The binder covered a surface of the lumazine-binding domain protein from Mycobacteriaceae that ran from a group of helices, across neighboring strands, to the loop at the end of the chain. All structures and binding outcomes described here were computed predictions, with no affinity measurements behind them.

Target sequence: MGKISSCLTAFTAIALMGGSFTAPAGAEPAPADLAGASEAVQTYISATNNVDVRLMRATVCGRLAAATSAGTDEQVRQVMQSQRDLIGLAHLEVLHPVELGSPPGQVDLLAQLTSEHHPQDPGGNGINLVYHTEKVNGSWKVCQARNEGHLDEP

Starting binder, a minibinder of 92 residues: MKKLIIEEVEDDDEEEEEESFFGTEDLPSLGEKYGLDAYIYVDEDGNVEVRLIKYKKFDKILTEEQKEFREKLYKVMLLTFKFNGEALLKSQ

In silico complex, binder last:
Amino acid sequence: MGKISSCLTAFTAIALMGGSFTAPAGAEPAPADLAGASEAVQTYISATNNVDVRLMRATVCGRLAAATSAGTDEQVRQVMQSQRDLIGLAHLEVLHPVELGSPPGQVDLLAQLTSEHHPQDPGGNGINLVYHTEKVNGSWKVCQARNEGHLDEP
Amino acid sequence: MKKLIIEEVEDDDEEEEEESFFGTEDLPSLGEKYGLDAYIYVDEDGNVEVRLIKYKKFDKILTEEQKEFREKLYKVMLLTFKFNGEALLKSQ
């Protein structure tokens, strides 16, 4: 069993350790923060649909940026293209922020992702994901996508 | 010199796995619907381990069309995780 991301912990831990936990308990994100976070996630999906490496690198932070920053444009493009060819165009419906007082400048969004090219999903419609977004130098970026839904039991 | 280790596994049961590093985390979530899982972690020596898992119990549940897509998805996940593993190895 390896330690998860000792290298990522060094870079991500600065962001995590520097994150504010003083937000009011139960407070929802400010409307402007919600709008910025939502726009960031839609931009992230647009970059994947268009196989736009430059836009992808500009819209990500954290774990997602670590993956894209280490490769050449062509390497990143090849990976993005392979995914795009497999699933086709993706559509993202942002549902709502995840509750529980995110620090200022951070928003977690629950969203449902669907795509063009796959057979009827064994477990139902689409994939539920939580996108972690952060405001970085005045711009909202997508730092991580994690699975908030669960695989239906076979 | 630190190494990238790729492990491809067929398993009978799903297990809760440790949180993993992904460049695009949407594929592992789609993979779960088809009995595929993947993760990356770094060991104590700085080697990067990539593990892809295909759960055999899905063979009886998926239609033939779904199995065909599953194989294509597996190949894309392998490509993606090899790339992400290389990126992690270089960033150390």

Each step made a substitution in the parent sequence, meaning the best design up to that point, and was judged against it.

The first step was F58I in binder helix 2, where the phenylalanine lay against L151 and P154 in the target's tail. The substitution was predicted to weaken binding. Isoleucine made no lasting contact and the binder shifted, suggesting that the shorter, branched side chain could not replace the ring's broad nonpolar face.

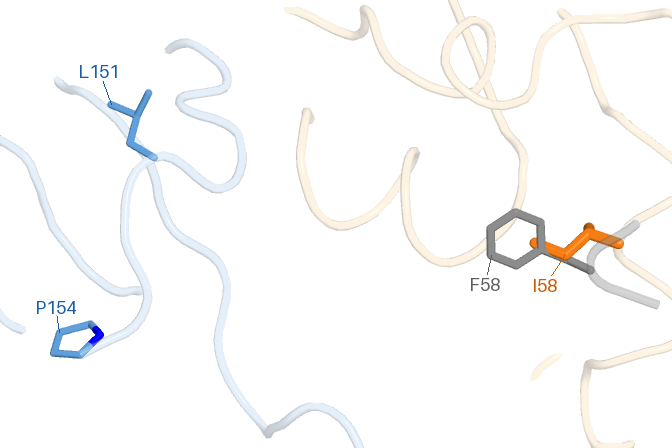
F58I beside target L151 and P154, with the old side chain gray, the new one orange and target residues blue. Only one of the repeated predictions is pictured each time, with dashes for its possible hydrogen bonds; the description keeps to bonds found in a majority of the models.

E32D shortened a helix 1 glutamate that hydrogen-bonded to target N147 and touched target L151. This variant ranked lower. Aspartate held neither contact, and the binder adopted a different pose. Removing a methylene group probably cost the reach those interactions needed while leaving the negative charge in place.

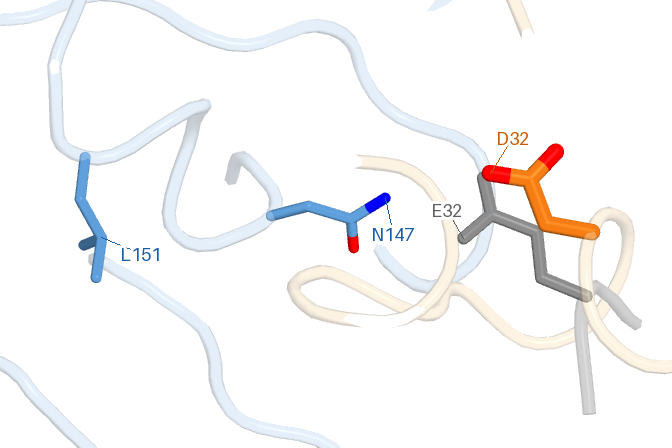
E32D with target N147 and L151.

E32K reversed the charge of that same glutamate beside target N147 and L151. It was predicted to strengthen binding greatly and became the parent sequence. Lysine itself had no steady partner, but binder Y34 gained a hydrogen bond to target D121, while binder K33 traded its salt bridge to that aspartate for contact with target P122. Taken with the aspartate result, this suggested that negative charge was unwelcome near the target's acidic tail, which includes D152 and E153.

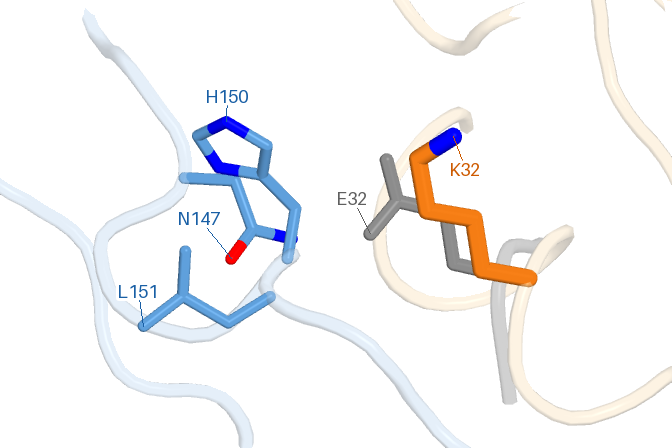
E32K with target N147, H150 and L151.

In helix 3, K90N replaced a lysine that only grazed target A70. The ranking was essentially unchanged, and the parent sequence was retained. Asparagine made no consistent contact and the pose shifted, so the original light touch apparently contributed little.

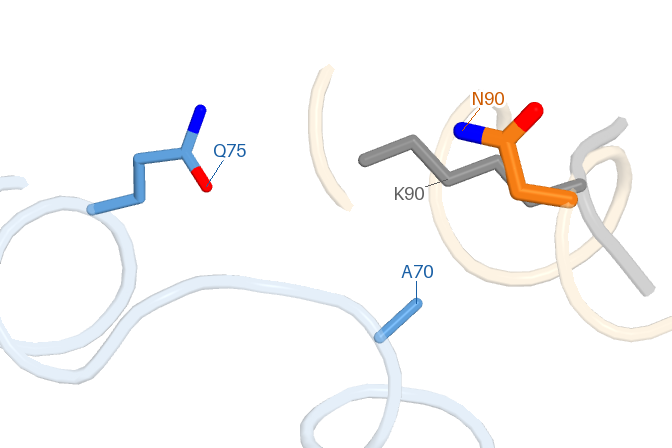
K90N with target A70 and Q75.

L27F enlarged a helix 1 leucine that rested against target Q83. Predicted binding stayed about the same, so leucine remained. The ring reached target L86 and I87 as well as Q83, but the binder shifted and its F83 lost contact with target A67, possibly offsetting the gain.

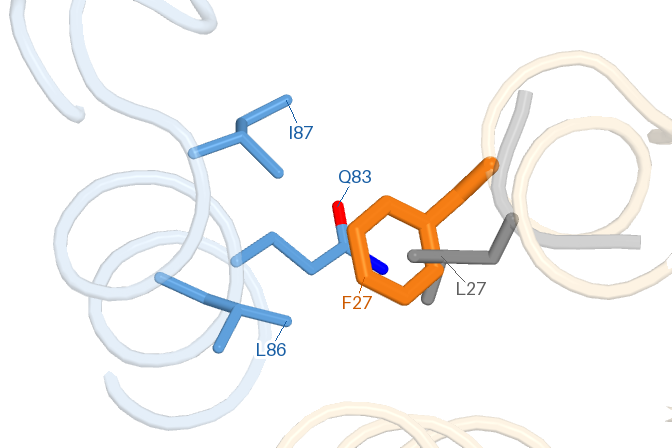
L27F with target Q83, L86 and I87.

L27N put a polar amide in place of the same leucine next to target Q83. It ranked level with the parent sequence and was not kept. In a shifted pose, asparagine hydrogen-bonded to the backbone of target N128 and E148. The position seemed to tolerate quite different chemistry, with the binder settling differently around each side chain.

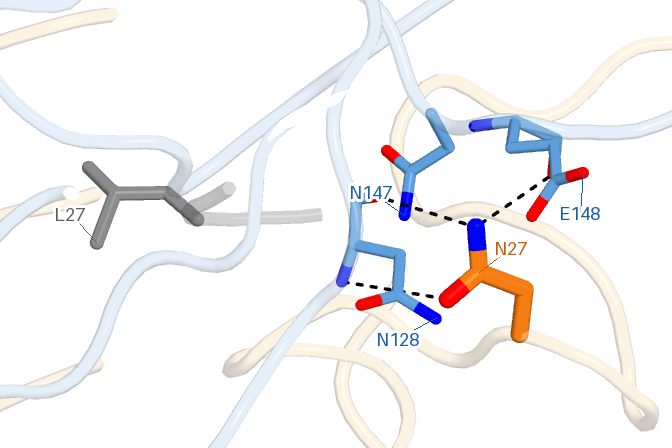
L27N with target N128, N147 and E148, the old binder superimposed on the new pose.

F83R exchanged a helix 3 ring nestled among target A67, G71, Q75, V76 and V79. The predicted stability of the complex hardly changed, and phenylalanine stayed. As the pose adjusted, arginine kept contact with target Q75 and V79, and both it and binder N84 hydrogen-bonded to the backbone of target A67. These polar bonds may have compensated for the lost aromatic packing.

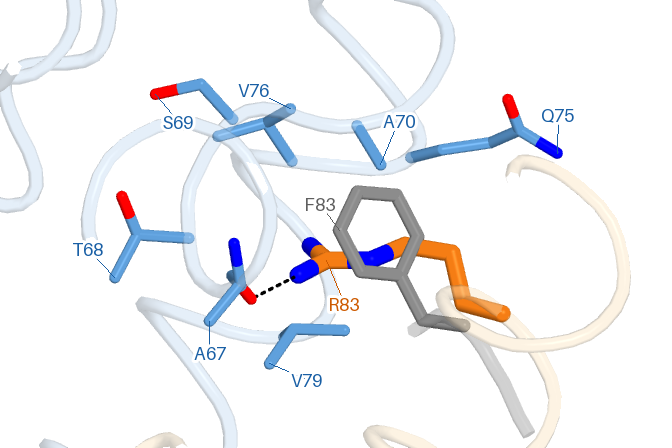
F83R with target residues including A67, Q75, V76 and V79.

A turn earlier in that helix, L79Q altered a leucine touching target Q78. The result was a near tie, leaving the parent sequence as it was. Glutamine hydrogen-bonded to target S82 instead, apparently exchanging one modest interaction for another.

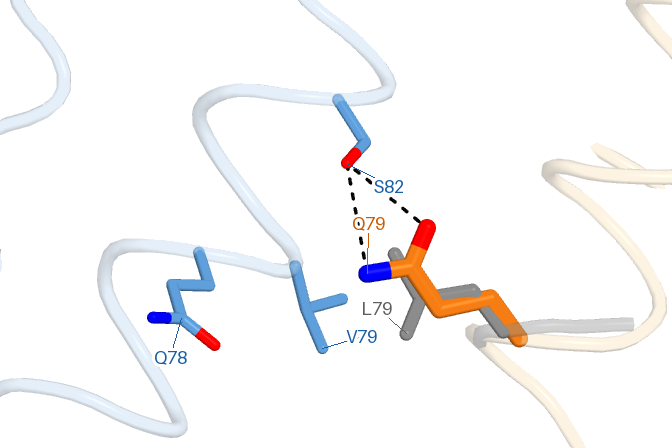
L79Q with target Q78, V79 and S82.

D26I replaced a helix 1 aspartate that sat against L113 on a target strand. This substitution was predicted to stabilize the complex and was carried forward alongside E32K. Isoleucine touched target Q83, L113 and I127, while binder F22 gained contact with target V79 and binder E25 with target L129. A hydrocarbon side chain probably suited this largely nonpolar patch better than a carboxylate, which is costly to strip of water.

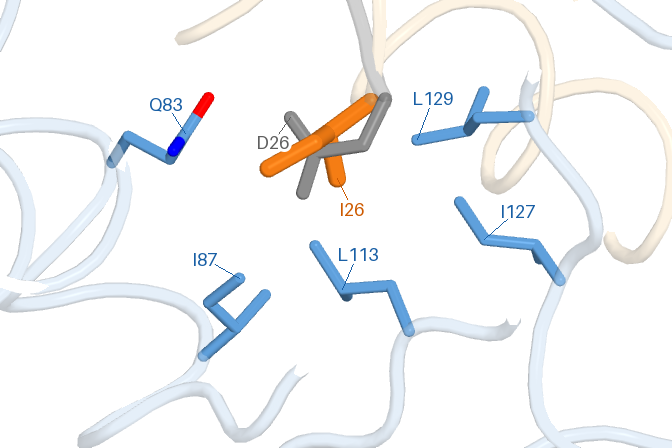
D26I with target Q83, I87, L113, I127 and L129.

E16P changed a binder loop glutamate that had no regular contact with the target. It had little effect on the ranking and was set aside. Proline also stayed clear of the target. Although contacts appeared elsewhere, any stiffening of the loop brought no evident benefit.

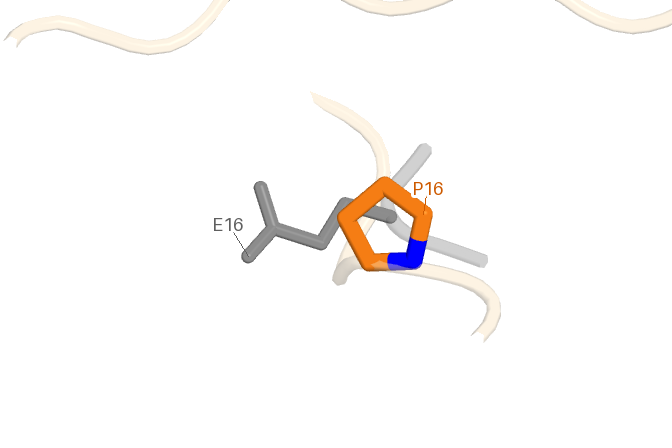
E16P, with no target residue close enough to be drawn.

Next along the loop, E17N neutralized a glutamate that brushed target N147. Predicted binding was much as before, and glutamate was retained. Asparagine lost even that faint contact, consistent with a position at the margin of the interface.

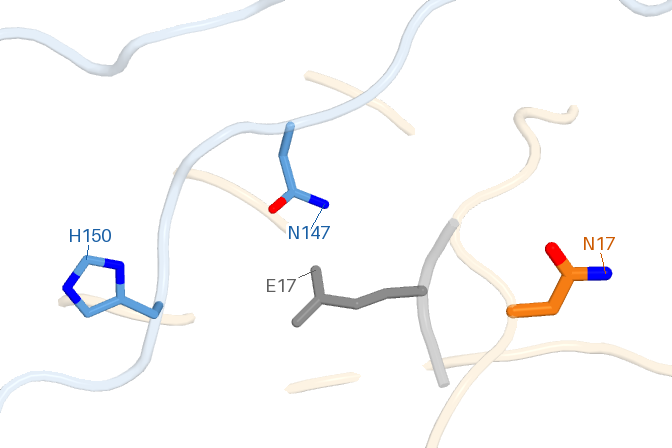
E17N with target N147 and H150.

I26V trimmed the isoleucine lying against target Q83, L113 and I127. The variant ranked about equally, so isoleucine remained. Valine gave up target Q83 but still touched L113 and I127, suggesting that covering those nonpolar residues mattered more than exact side chain length.

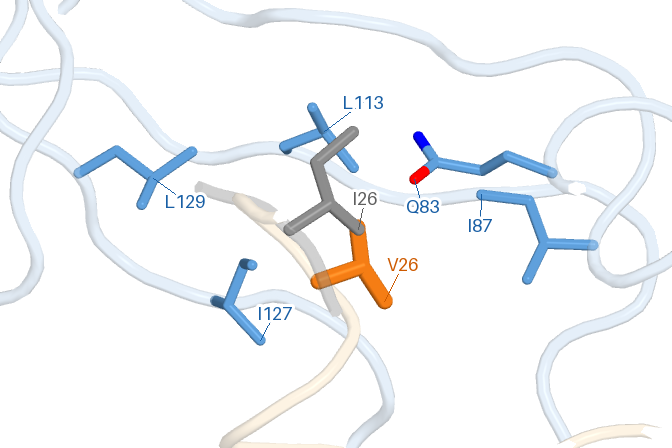
I26V with target Q83, I87, L113, I127 and L129.

P28R replaced a helix 1 proline that had no persistent target contact. It ranked higher and became the new parent sequence. Arginine only skimmed target N147, but binder E25 gained a hydrogen bond to target Y131, and binder K32 settled against target G149 and L151. Those contacts had also appeared in the neutral E16P or E17N variants, so they did not explain the result alone. Relieving the helix of a proline, or adding positive charge near the target's acidic tail, may have helped.

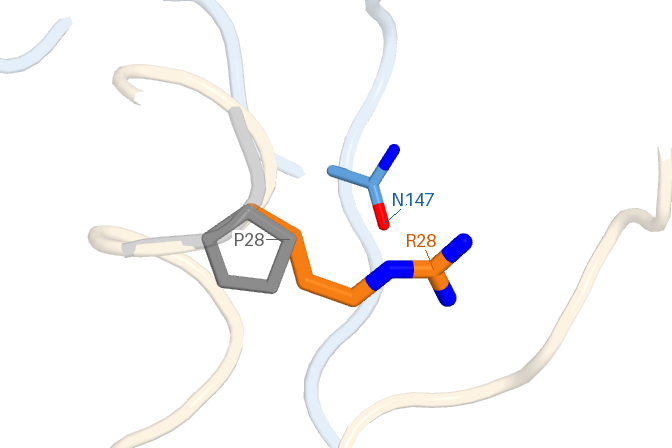
P28R with target N147.

E19D shortened a binder loop glutamate that was in glancing contact with target R63, Q144 and A145. It was predicted to leave binding about unchanged and was not adopted. Aspartate formed a salt bridge with target R63, but competition from water may have limited its value.

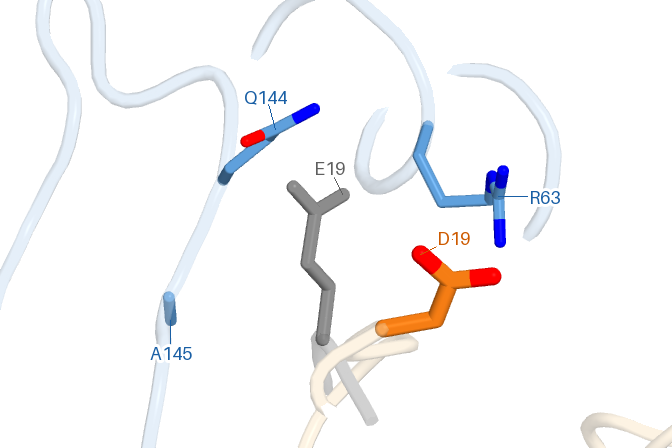
E19D with target R63, Q144 and A145.

A87I added bulk to a helix 3 alanine that touched target A67. The ranking held steady, and alanine stayed. Isoleucine also reached target A70, but binder K90 lost its hydrogen bond to that residue's backbone and binder F83 lost contact with target V76. Gains and losses, including rearranged contacts at binder K33, appeared to cancel.

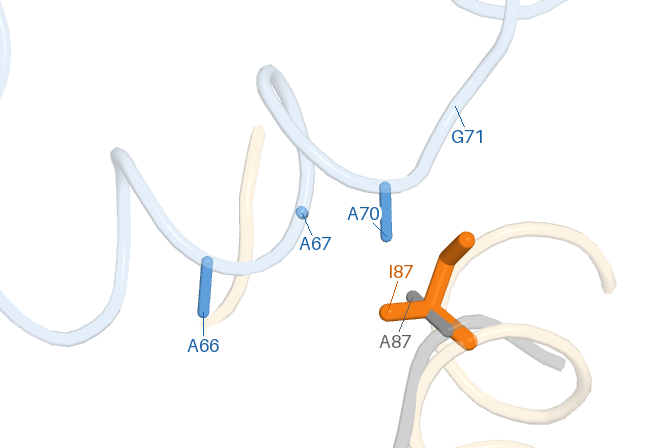
A87I with target A66, A67, A70 and G71.

In helix 2, K57W replaced a lysine that formed a salt bridge with target E153. The complex was predicted to be about as stable as before, so lysine was kept. Tryptophan lay against target P154, apparently trading a charge pair for nonpolar contact of similar worth.

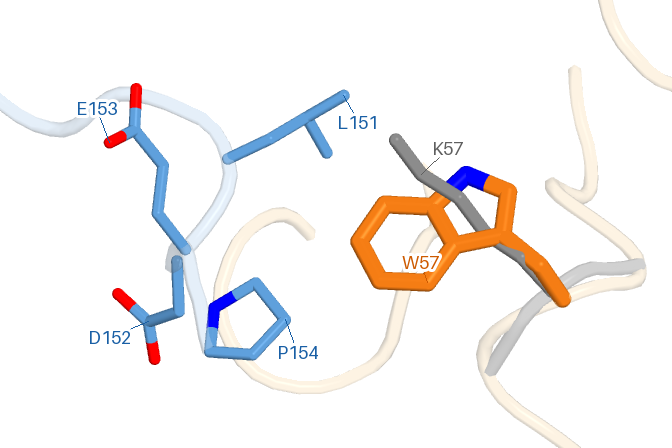
K57W with target L151, D152, E153 and P154.

The best design overall carried D26I/P28R/E32K. It ranked far higher than the starting binder, and its interface was predicted with confidence.

Final sequence: MKKLIIEEVEDDDEEEEEESFFGTEILRSLGKKYGLDAYIYVDEDGNVEVRLIKYKKFDKILTEEQKEFREKLYKVMLLTFKFNGEALLKSQ

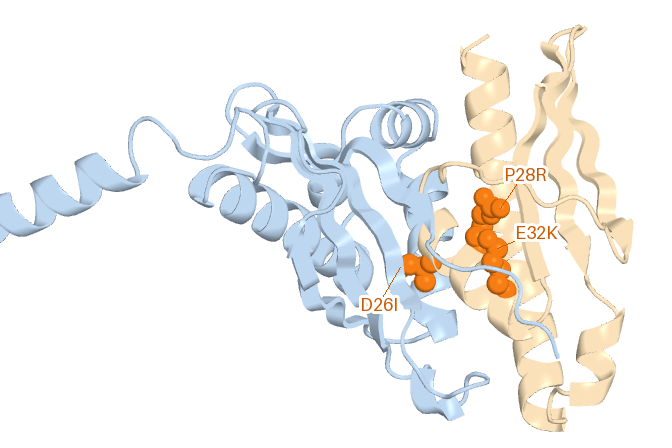
The whole final complex, with the target pale blue, the binder pale orange and the side chains changed by D26I/P28R/E32K as orange spheres.

Against this target, the predictions favored a binder whose helix 1 matched both the nonpolar strands and the acidic tail. Position 26 did best with a branched hydrophobic residue, isoleucine or valine, over target L113 and I127. Lysine was preferred at position 32 and arginine at position 28, although neither formed a salt bridge with the target. In helix 2, the aromatic ring of F58 was favored beside target L151.

The rest of the modelled interface included binder F22 among target M56, V76, V79 and M80, binder E25 hydrogen-bonded to target Y44 and Y131, and binder K33 and Y34 beside target P122. Binder F69, L73 and V76 gathered around target L86. None of these positions was varied, so their preferences remained untested. Binder F83 covered the target's helices broadly, yet arginine served about as well there, and binder positions 27, 57, 79 and 87 also accepted alternatives.

The predictions argued against aspartate at binder position 26, proline at 28, either acidic residue at 32 and isoleucine at 58. They also gave little reward for an added hydrogen bond or salt bridge in itself, so a new contact was best weighed against whatever it displaced.